The target is the adenylyl/guanylyl and SMODS C-terminal sensor domain-containing protein from an unclassified Streptomyces, and the binder is an antibody Fv.

Target sequence: MRINAQVLPKSGFRHGPLRRLRRVSVLQSLRFTITTDVPEPYDLYWKIRNRGPEAAALDQLRGEIIFDEDRSRIRKESTSWKGQHYVEVYIVKNGRVLATDHHDVVIS

Starting binder, heavy then light variable domain: VH: QVQLVQSGAEVKKPGSSVKVSCKASGGTLSYYAVSWVRQAPGQGLEWMGGISPRYGTTNYAQKFQGRVTITADESTSTAYMELSSLRSEDTAVYYCARSFQYSAGSPGYWDFSFRIWGQGTTVTVSS VL: QSALTQPASVSASPGQSITISCTGTSSEIGDYNLVSWYQQHPGKAPKLLIFDDDQRSSGVSHRFSGSKSGNTASLTISGLQAEDEADYYCASSVDGKTLVFGTGTKVTVL

Co-folded model of the target and the binder:
Amino acid sequence: MRINAQVLPKSGFRHGPLRRLRRVSVLQSLRFTITTDVPEPYDLYWKIRNRGPEAAALDQLRGEIIFDEDRSRIRKESTSWKGQHYVEVYIVKNGRVLATDHHDVVIS
Amino acid sequence: QVQLVQSGAEVKKPGSSVKVSCKASGGTLSYYAVSWVRQAPGQGLEWMGGISPRYGTTNYAQKFQGRVTITADESTSTAYMELSSLRSEDTAVYYCARSFQYSAGSPGYWDFSFRIWGQGTTVTVSS
Amino acid sequence: QSALTQPASVSASPGQSITISCTGTSSEIGDYNLVSWYQQHPGKAPKLLIFDDDQRSSGVSHRFSGSKSGNTASLTISGLQAEDEADYYCASSVDGKTLVFGTGTKVTVL
Repeated sequence: MRINAQVLPKSGFRHGPLRRLRRVSVLQSLRFTITTDVPEPYDLYWKIRNRGPEAAALDQLRGEIIFDEDRSRIRKESTSWKGQHYVEVYIVKNGRVLATDHHDVVIS
Repeated sequence: QVQLVQSGAEVKKPGSSVKVSCKASGGTLSYYAVSWVRQAPGQGLEWMGGISPRYGTTNYAQKFQGRVTITADESTSTAYMELSSLRSEDTAVYYCARSFQYSAGSPGYWDFSFRIWGQGTTVTVSS
Repeated sequence: QSALTQPASVSASPGQSITISCTGTSSEIGDYNLVSWYQQHPGKAPKLLIFDDDQRSSGVSHRFSGSKSGNTASLTISGLQAEDEADYYCASSVDGKTLVFGTGTKVTVL
């Protein structure tokens, strides 16, 4: 199970796989997808965690788990606060977690 | 599976108002933005505005500013669009559509890829 | 508010390829505005085909592809089939807060 994070184009900024870029600027966009060998059907959950002093000062230290209701296997986010954030994903089938992954999101 | 179910057809007189509902069935509006898009007979799609139900943040197309009011009730997973001072040219099918609300971003910035659409509500304005 | 410009209609025979253009100003369509494409059959709600300029929505045939160059986005339908006869709309998120649709293109399969 693997999270893929793509930094989307913006004037004056690099774009492409976040693993290659290592970091992303504020005011950009991210698209998260997954690669898995777990066969459908399954439920997918995203966890998006904001961290760091800027997010804390704005009461944006989120860690909520978000169900992939659309079954798109895609989650899109914007970059608003500098810090070392992360995204996690969970594959659930028959009430059991079958796969997980974690991807750091460094916003500078 | 998630569906957006809209209220039924309306026939209205010029100068009145209409309020259309859009309920998420089998899902929620948390972490989503709900937009309203209309289509006059034989015409194209026109974005009117939208709301983030979790945060209450609204965005409106300039053409509709002052005539449209978009509201939501996150607890019932229902969004509403009210159009006032109706004219005959407001005769159209009105769709609601759902896209991602960024959970890590500013509440006023939205993904505008509409992955789920309501069935449409026909509003006819005639004298 | 101006709509994005699309051709009013395009027609071709089954098996052929067509391309639908969507043109705006640099502030409406450029490297930094994400374009989506929708298919609409008569009497139906629109269906998302392409998002983020070139990404296929789940369940959409690989015969559909999107691209963008300068102020023009394009939808290409290869191997045209009878069920592709529909109206097609582009849309752009101009400022991350508002959206503009294209004028729409009627595709006819001959």

Every structure and every effect on binding described here comes from a prediction model; none has been measured in a laboratory.

The first mutant carries a single mutation in CDR-H3, H:S103M. (H: and L: mark the binder's heavy and light chains, each numbered sequentially; residues without a prefix belong to the target.) In the starting design, H:S103 hydrogen-bonds to E77 through its side chain, and its backbone bonds to R62 and E77. The mutant is a better predicted binder and becomes the incumbent. H:M103 now lies against R62 and keeps its backbone bond to E77, while nearby H:F100 reaches S72 and I74. The likely gain is surface: methionine is larger and less polar than serine, so it can bury more area.

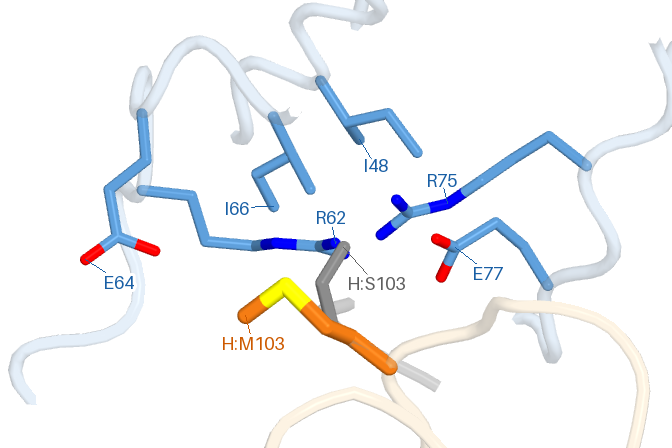
Close-up of H:S103M, with the old side chain in gray, the new one in orange and target residues I48, R62, E64, I66, R75 and E77 in blue. Only one of the repeated predictions is pictured each time, with dashes for its possible hydrogen bonds; only those that persist from model to model count as bonds in the text.

The next mutant combines H:Y102L and H:Y109W in CDR-H3 with L:Y32R in CDR-L1 and L:D52Y in CDR-L2. In the incumbent, H:Y102 rests on K76, H:Y109 hydrogen-bonds to K10 and covers K10 and L27, L:Y32 covers P9, K10 and S11, and L:D52 forms salt bridges with R31 and K76. This is a far poorer predicted binder, and the incumbent stands. The model settles on no reliable placement, so there are no new contacts to read. One plausible contributor is charge, since L:D52Y removes an acid that faces two basic residues, but four mutations made together cannot be told apart.

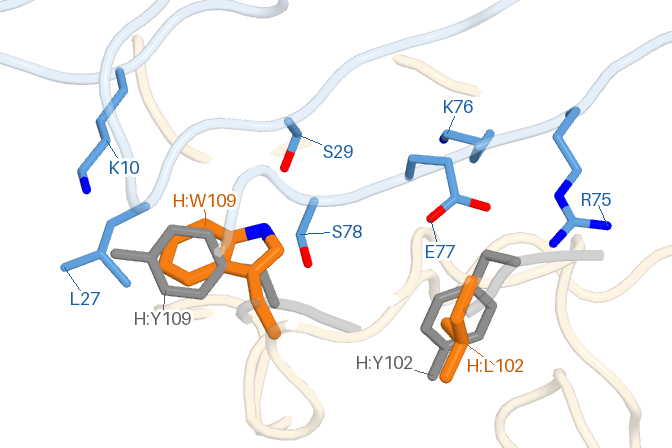
H:Y109W and H:Y102L laid onto the incumbent's pose, with target residues K10, L27, S29, R75, K76, E77 and S78.

Another four-part mutant has H:Y102I and H:S113D in CDR-H3, and L:D31E and L:Y32I in CDR-L1. H:Y102 and L:Y32 make the contacts just described; H:S113 only grazes K76, and L:D31 only grazes P9. The result is a poorer predicted binder, so nothing is carried forward. H:D113 does gain a salt bridge with K76, but H:I102 scarcely reaches that lysine, L:I32 loses P9, and L:E31 makes only slight contact with P9 and H15. Farther off, H:M103 lets go of R62. Isoleucine offers less surface than tyrosine, which may outweigh the new salt bridge, though the mutations are not separated.

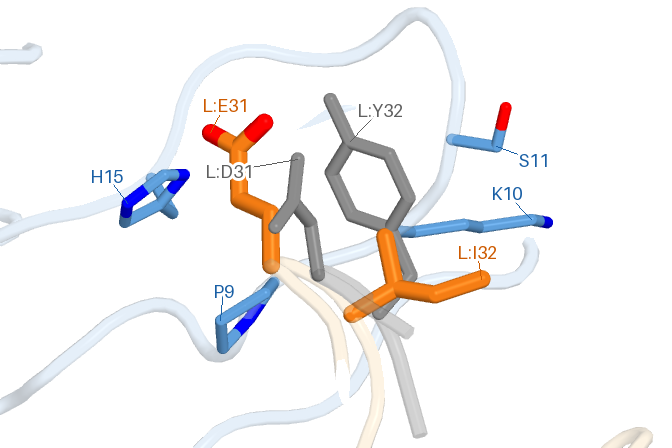
Close-up of L:Y32I and L:D31E, with target residues P9, K10, S11 and H15.

Now consider H:Y31F in CDR-H1, H:Y55F in CDR-H2, H:Y109W in CDR-H3 and L:D52H in CDR-L2. H:Y31 hydrogen-bonds to E64 and sits against I66, and H:Y55 lightly touches Q60. H:Y109 again engages K10 and L27, and L:D52 pairs with R31 and K76. Predicted binding is far poorer, and the incumbent is kept. Once more no dependable pose emerges. Phenylalanine lacks the hydroxyl that tyrosine can use for hydrogen bonding, which may cost the E64 contact, but the blame cannot be assigned to any one mutation.

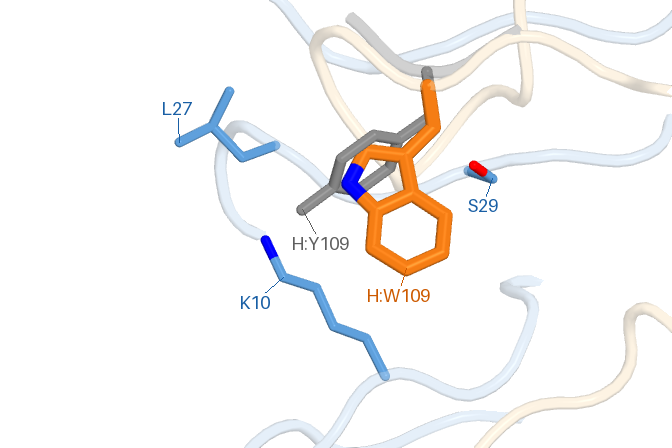
H:Y109W laid onto the incumbent's pose, with target residues K10, L27 and S29.

A double mutant in CDR-H3 returns position 103 to serine, H:M103S, and adds H:G108D. H:M103 lies on R62 with a backbone bond to E77, and H:G108 only brushes S78. The mutant is about as good a predicted binder as the incumbent, which keeps H:M103. H:S103 now hydrogen-bonds to R62, R75 and E77, while H:D108 finds no lasting partner; elsewhere H:Y109 loses K10. Polar bonds may be making up for the lost methionine surface. Because H:G108D came along, this is not a clean test of position 103, but it does temper confidence in the methionine.

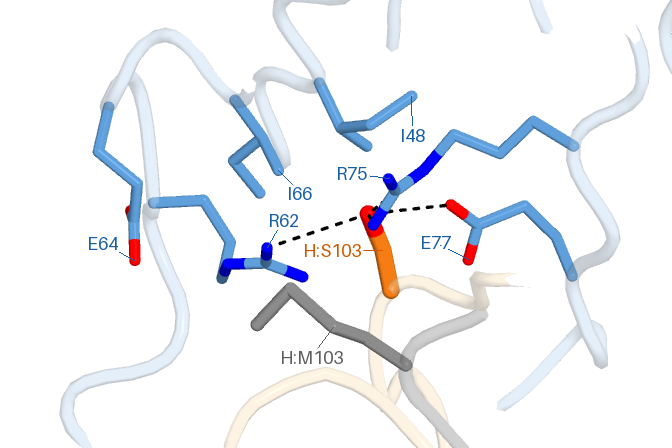
Close-up of H:M103S, with target residues I48, R62, E64, I66, R75 and E77.

Two more CDR-H3 mutations follow together, H:R98I and H:Y109R. H:R98 forms salt bridges with E69 and D70, and H:Y109 holds K10 and L27. The pair makes a far poorer predicted binder, and the incumbent remains. H:I98 has no steady contact, and H:R109 merely grazes S29. H:Y31 also loses its bond to E64, and H:R115 its bond to the backbone of D70. Isoleucine carries no charge to pair with the two acids, a probable part of the loss, although H:Y109R may share in it.

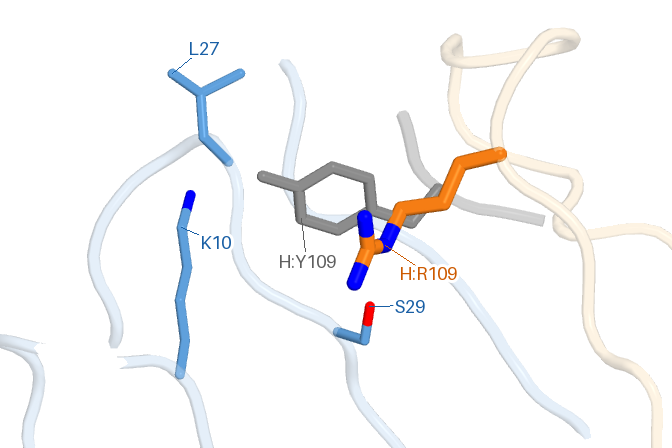
Close-up of H:Y109R, with target residues K10, L27 and S29.

The following mutant has H:R98L, H:P107E and H:R115Q in CDR-H3, plus L:D52Y in CDR-L2. Before mutation, H:R98 pairs with E69 and D70, H:P107 lightly touches L27, H:R115 forms a salt bridge with D70, bonds to its backbone and rests on S72, and L:D52 pairs with R31 and K76. As a predicted binder it is far poorer, leaving the incumbent in place. No trustworthy pose results. Three of the four mutations remove a charge that faces its opposite on the target, which probably matters, but their separate costs are unknown.

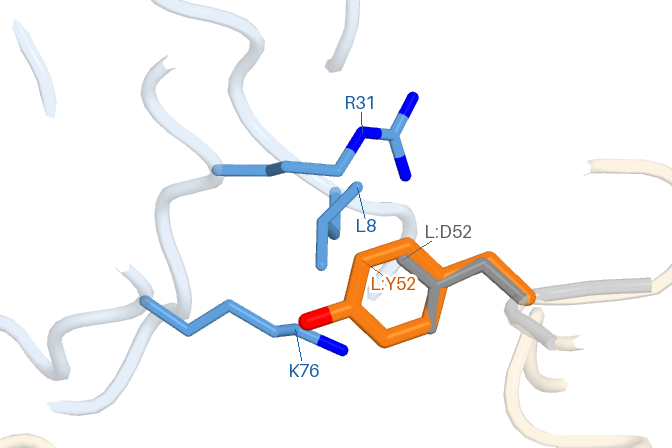
L:D52Y laid onto the incumbent's pose, with target residues L8, R31 and K76.

A single mutation in CDR-L1, L:L34Y, comes next. L:L34 sits against L8. Predicted binding stays about the same, and the leucine is retained. L:Y34 still covers L8, adds S29, and hydrogen-bonds to the backbone of P9, yet H:Y109 gives up its packing against K10. Tyrosine's added size and polarity bring new contacts, perhaps offset by that loss.

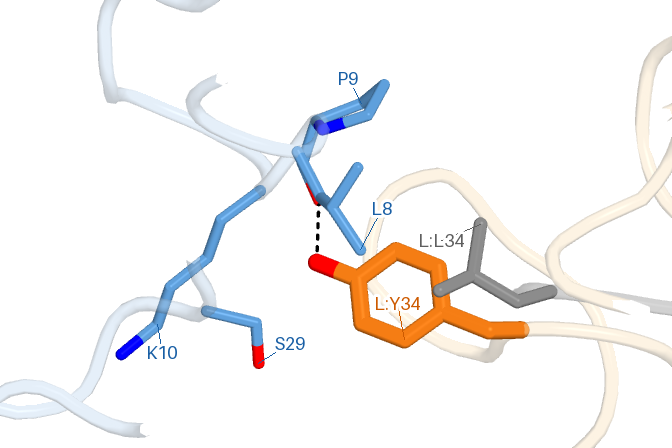
Close-up of L:L34Y, with target residues L8, P9, K10 and S29.

Also in CDR-L1, L:Y32E is tested alone. The tyrosine spreads over P9, K10 and S11. The mutant is neither better nor worse to any clear degree as a predicted binder, and the incumbent keeps L:Y32. L:E32 touches only K10, and H:Y109 again loses its packing on that lysine. A negative charge near K10 may compensate for the smaller surface, although no salt bridge is modelled.

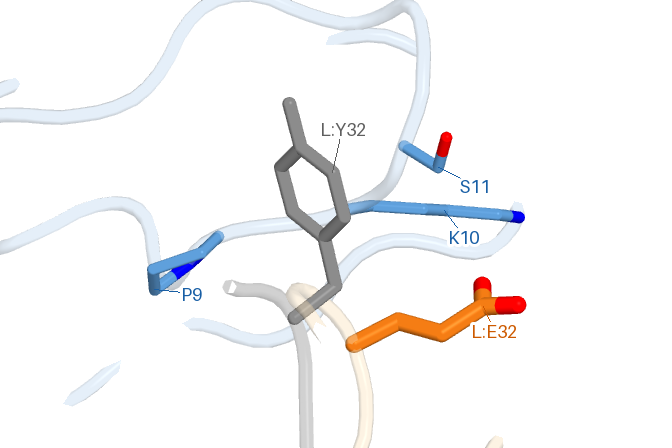
Close-up of L:Y32E, with target residues P9, K10 and S11.

H:R98Y examines the CDR-H3 arginine by itself. As before, H:R98 forms salt bridges with E69 and D70. The mutant is a poorer predicted binder and is set aside. H:Y98 has no steady contact with the target; H:Y102 picks up E77 and S78, but H:Y31 loses E64 and H:F100 loses S72. The simplest inference is that an uncharged side chain, even a large aromatic one, cannot replace arginine beside two acids.

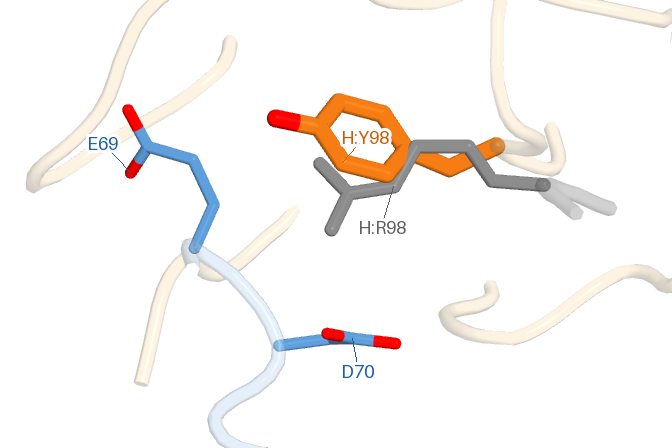
Close-up of H:R98Y, with target residues E69 and D70.

In H:Y109H, the CDR-H3 tyrosine that bonds to K10 and covers K10 and L27 is mutated alone. Predicted binding is about the same, with the incumbent unchanged. H:H109 makes only slight contact with K10, L27 and S78, and H:Y31 loses its bond to E64. These losses would suggest a drop, so the contacts do not explain the tolerance.

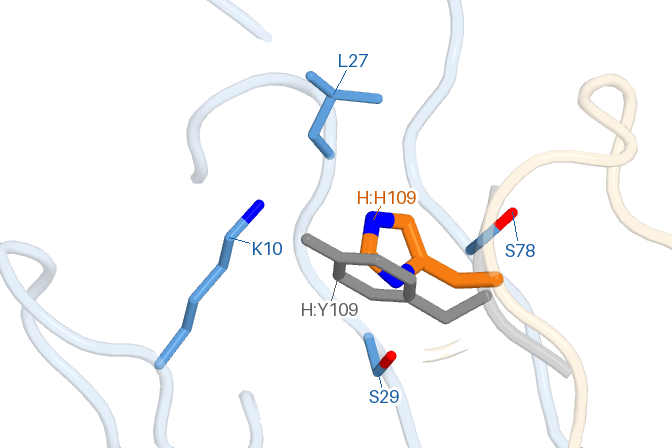
Close-up of H:Y109H, with target residues K10, L27, S29 and S78.

H:D111N is a subtle mutation in CDR-H3. H:D111 lies against K76 and forms a salt bridge with it. The asparagine mutant is a poorer predicted binder, so the aspartate stays. H:N111 still touches K76 and hydrogen-bonds to it, but the salt bridge is gone, as is the H:Y109 bond to K10. The two side chains are nearly the same size, which points to the lost negative charge.

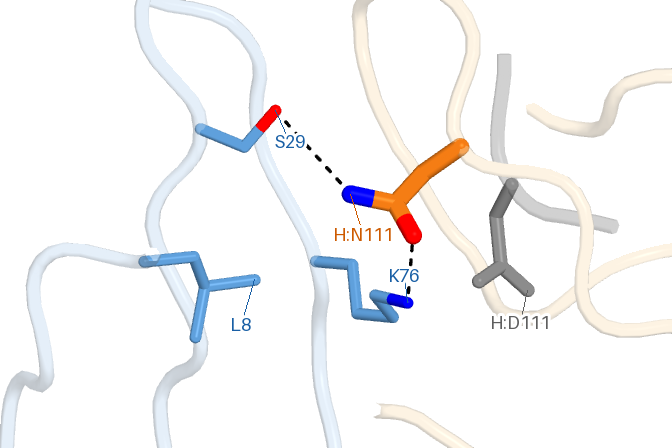
Close-up of H:D111N, with target residues L8, S29 and K76.

The next pair is H:Q101P in CDR-H3 and L:Q55E in CDR-L2. The side chain of H:Q101 hydrogen-bonds to the backbone of F67 and rests on R75, while its backbone bonds to that of K76. L:Q55 sits on R31. Together they give a poorer predicted binder, and the incumbent holds. L:E55 gains a salt bridge with R31, and H:P101 keeps R75 and K76 but loses F67. Proline has no polar side chain group to restore that bond, a possible reason for the decline, though the pair is not separated.

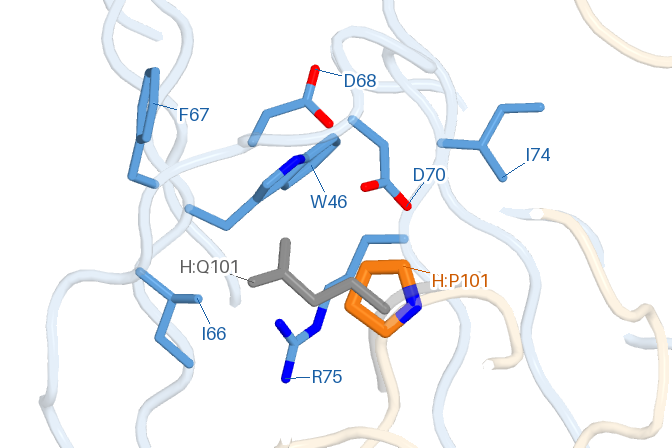
Close-up of H:Q101P, with target residues W46, I66, F67, D68, D70, I74 and R75.

Four heavy-chain mutations arrive together: H:G27K and H:Y32H in CDR-H1, H:Y55K in CDR-H2 and H:F100L in CDR-H3. H:G27 barely meets E69, H:Y32 hydrogen-bonds to E69 and covers it, H:Y55 skims Q60, and H:F100 covers S72, I74 and K76. This mutant is a better predicted binder and becomes the new incumbent, carrying all four alongside H:M103. The pose shifts. H:K27, H:H32 and H:K55 have no steady contacts, and H:L100 keeps only K76; H:Q101 gains K76 and E77, and H:Y102 gains I66. Direct contacts do not explain the improvement. Two added positive charges may suit the acidic residues nearby, but no single mutation earns the credit.

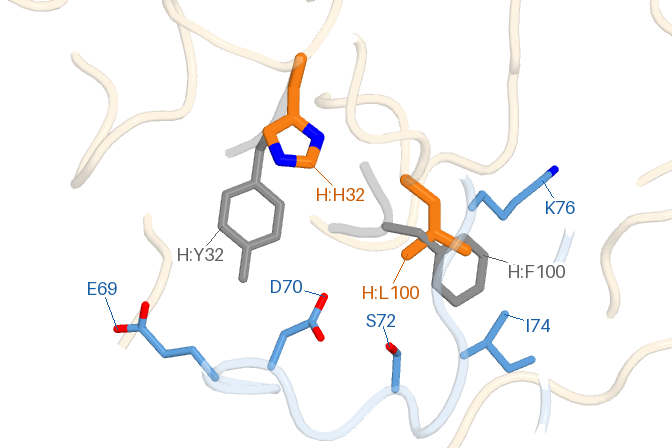
Close-up of H:F100L and H:Y32H, with target residues E69, D70, S72, I74 and K76.

On this new background, H:K55Y restores the CDR-H2 tyrosine and L:L34Y returns in CDR-L1. H:K55 has no steady contact, and L:L34 rests on P9. The double mutant is a far poorer predicted binder, and the incumbent keeps both residues. H:Y55 lightly touches Q60, L:Y34 covers L8 and bonds to the backbone of P9, and H:R98 even gains E69. The contacts do not account for so large a fall. Since L:L34Y alone was neutral on the earlier background, losing the lysine's charge is the likelier cause, but this remains unproven.

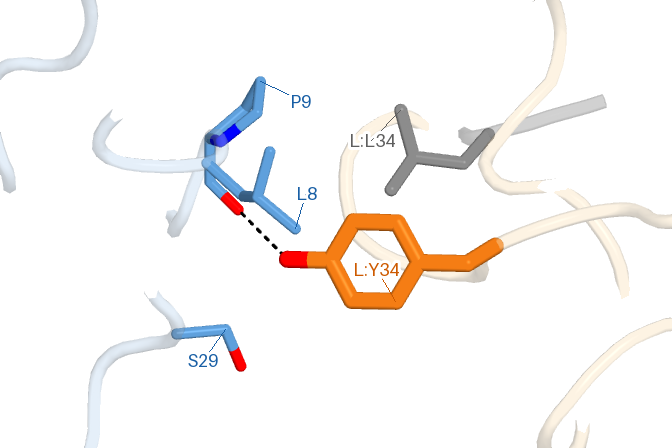
Close-up of L:L34Y, with target residues L8, P9 and S29.

A further mutant restores the aromatic residue in CDR-H3, H:L100F, and brings back L:Y32E in CDR-L1. H:L100 touches K76; L:Y32 covers P9, K10 and S11. Here the mutant is a better predicted binder, and both mutations enter the new incumbent. H:F100 again covers S72, I74 and K76, and L:E32 touches K10. The pose shifts once more, with H:K27 and H:T28 now hydrogen-bonding to E69. Phenylalanine's larger surface may help, and L:Y32E alone was neutral earlier, but the two are not separated here.

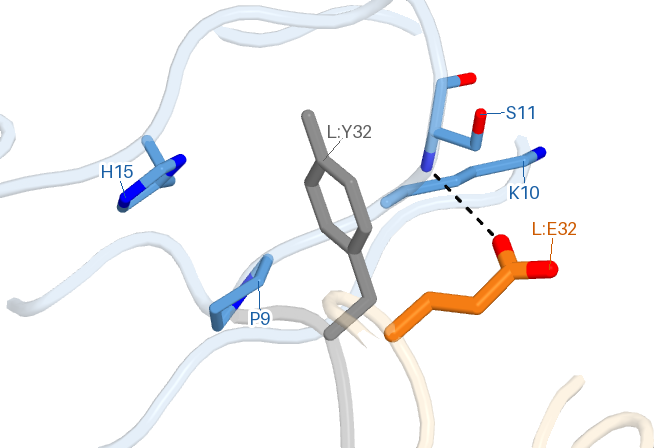
Close-up of L:Y32E, with target residues P9, K10, S11 and H15.

H:I116D places an acid near the end of CDR-H3. H:I116 makes only slight contact with D70. The mutant is a far poorer predicted binder, and the incumbent survives. The model offers no reliable pose, so no new contacts can be described. Repulsion between the new aspartate and D70 is a reasonable inference.

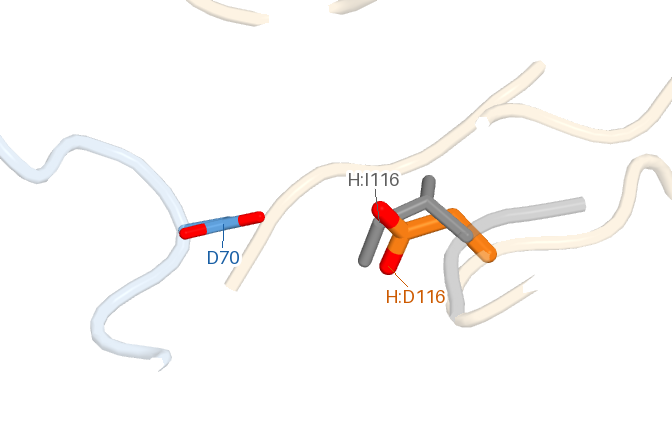
Close-up of H:I116D, with target residue D70.

The overall best design is therefore the incumbent that combines H:G27K, H:Y32H, H:Y55K, H:S103M and L:Y32E, with phenylalanine back at H:100. It is a far better predicted binder than the starting design.

Overall best binder: VH: QVQLVQSGAEVKKPGSSVKVSCKASGKTLSYHAVSWVRQAPGQGLEWMGGISPRKGTTNYAQKFQGRVTITADESTSTAYMELSSLRSEDTAVYYCARSFQYMAGSPGYWDFSFRIWGQGTTVTVSS VL: QSALTQPASVSASPGQSITISCTGTSSEIGDENLVSWYQQHPGKAPKLLIFDDDQRSSGVSHRFSGSKSGNTASLTISGLQAEDEADYYCASSVDGKTLVFGTGTKVTVL

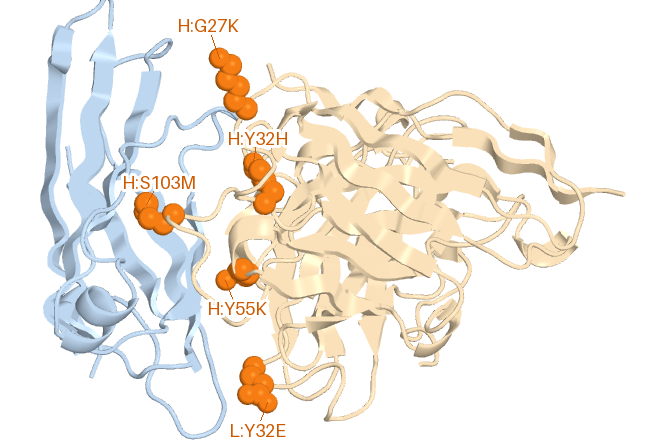
The whole final complex, with the target in pale blue, the binder in pale orange and the side chains that differ from the start as orange spheres.

The predictions favor a binder whose charges mirror those of the target. Near E69 and D70, H:98 should stay arginine: tyrosine alone is poorer, and isoleucine and leucine appear only in far poorer combinations. H:R115 seems to serve the same acidic patch, though it was never tested alone. An acid at H:116 is best avoided. Around K76 and R31 the need reverses. H:111 favors aspartate over asparagine, and L:D52 is probably worth keeping, since every mutant that lost it fell sharply, always in company.

Between these charged patches, CDR-H3 supplies surface. In the final model H:M103 nestles among F32, W46, I48 and V87, which suits a large nonpolar side chain, although serine came out about equal when paired with H:G108D. Phenylalanine at H:100 and tyrosine at H:102 look sensible, but neither was isolated. Lysine at H:55 forms a salt bridge with E77 in the final model, and the mutant that removed it was much poorer, again with a second mutation present.

Other positions are more forgiving. H:109 accepts histidine, L:34 accepts tyrosine and L:32 accepts glutamate with little predicted change. New contacts alone are a weak guide: added salt bridges at H:113 and L:55 did not rescue the mutants that carried them. What the predictions favor most is preserving the matched charges first, then filling the nonpolar surface between them.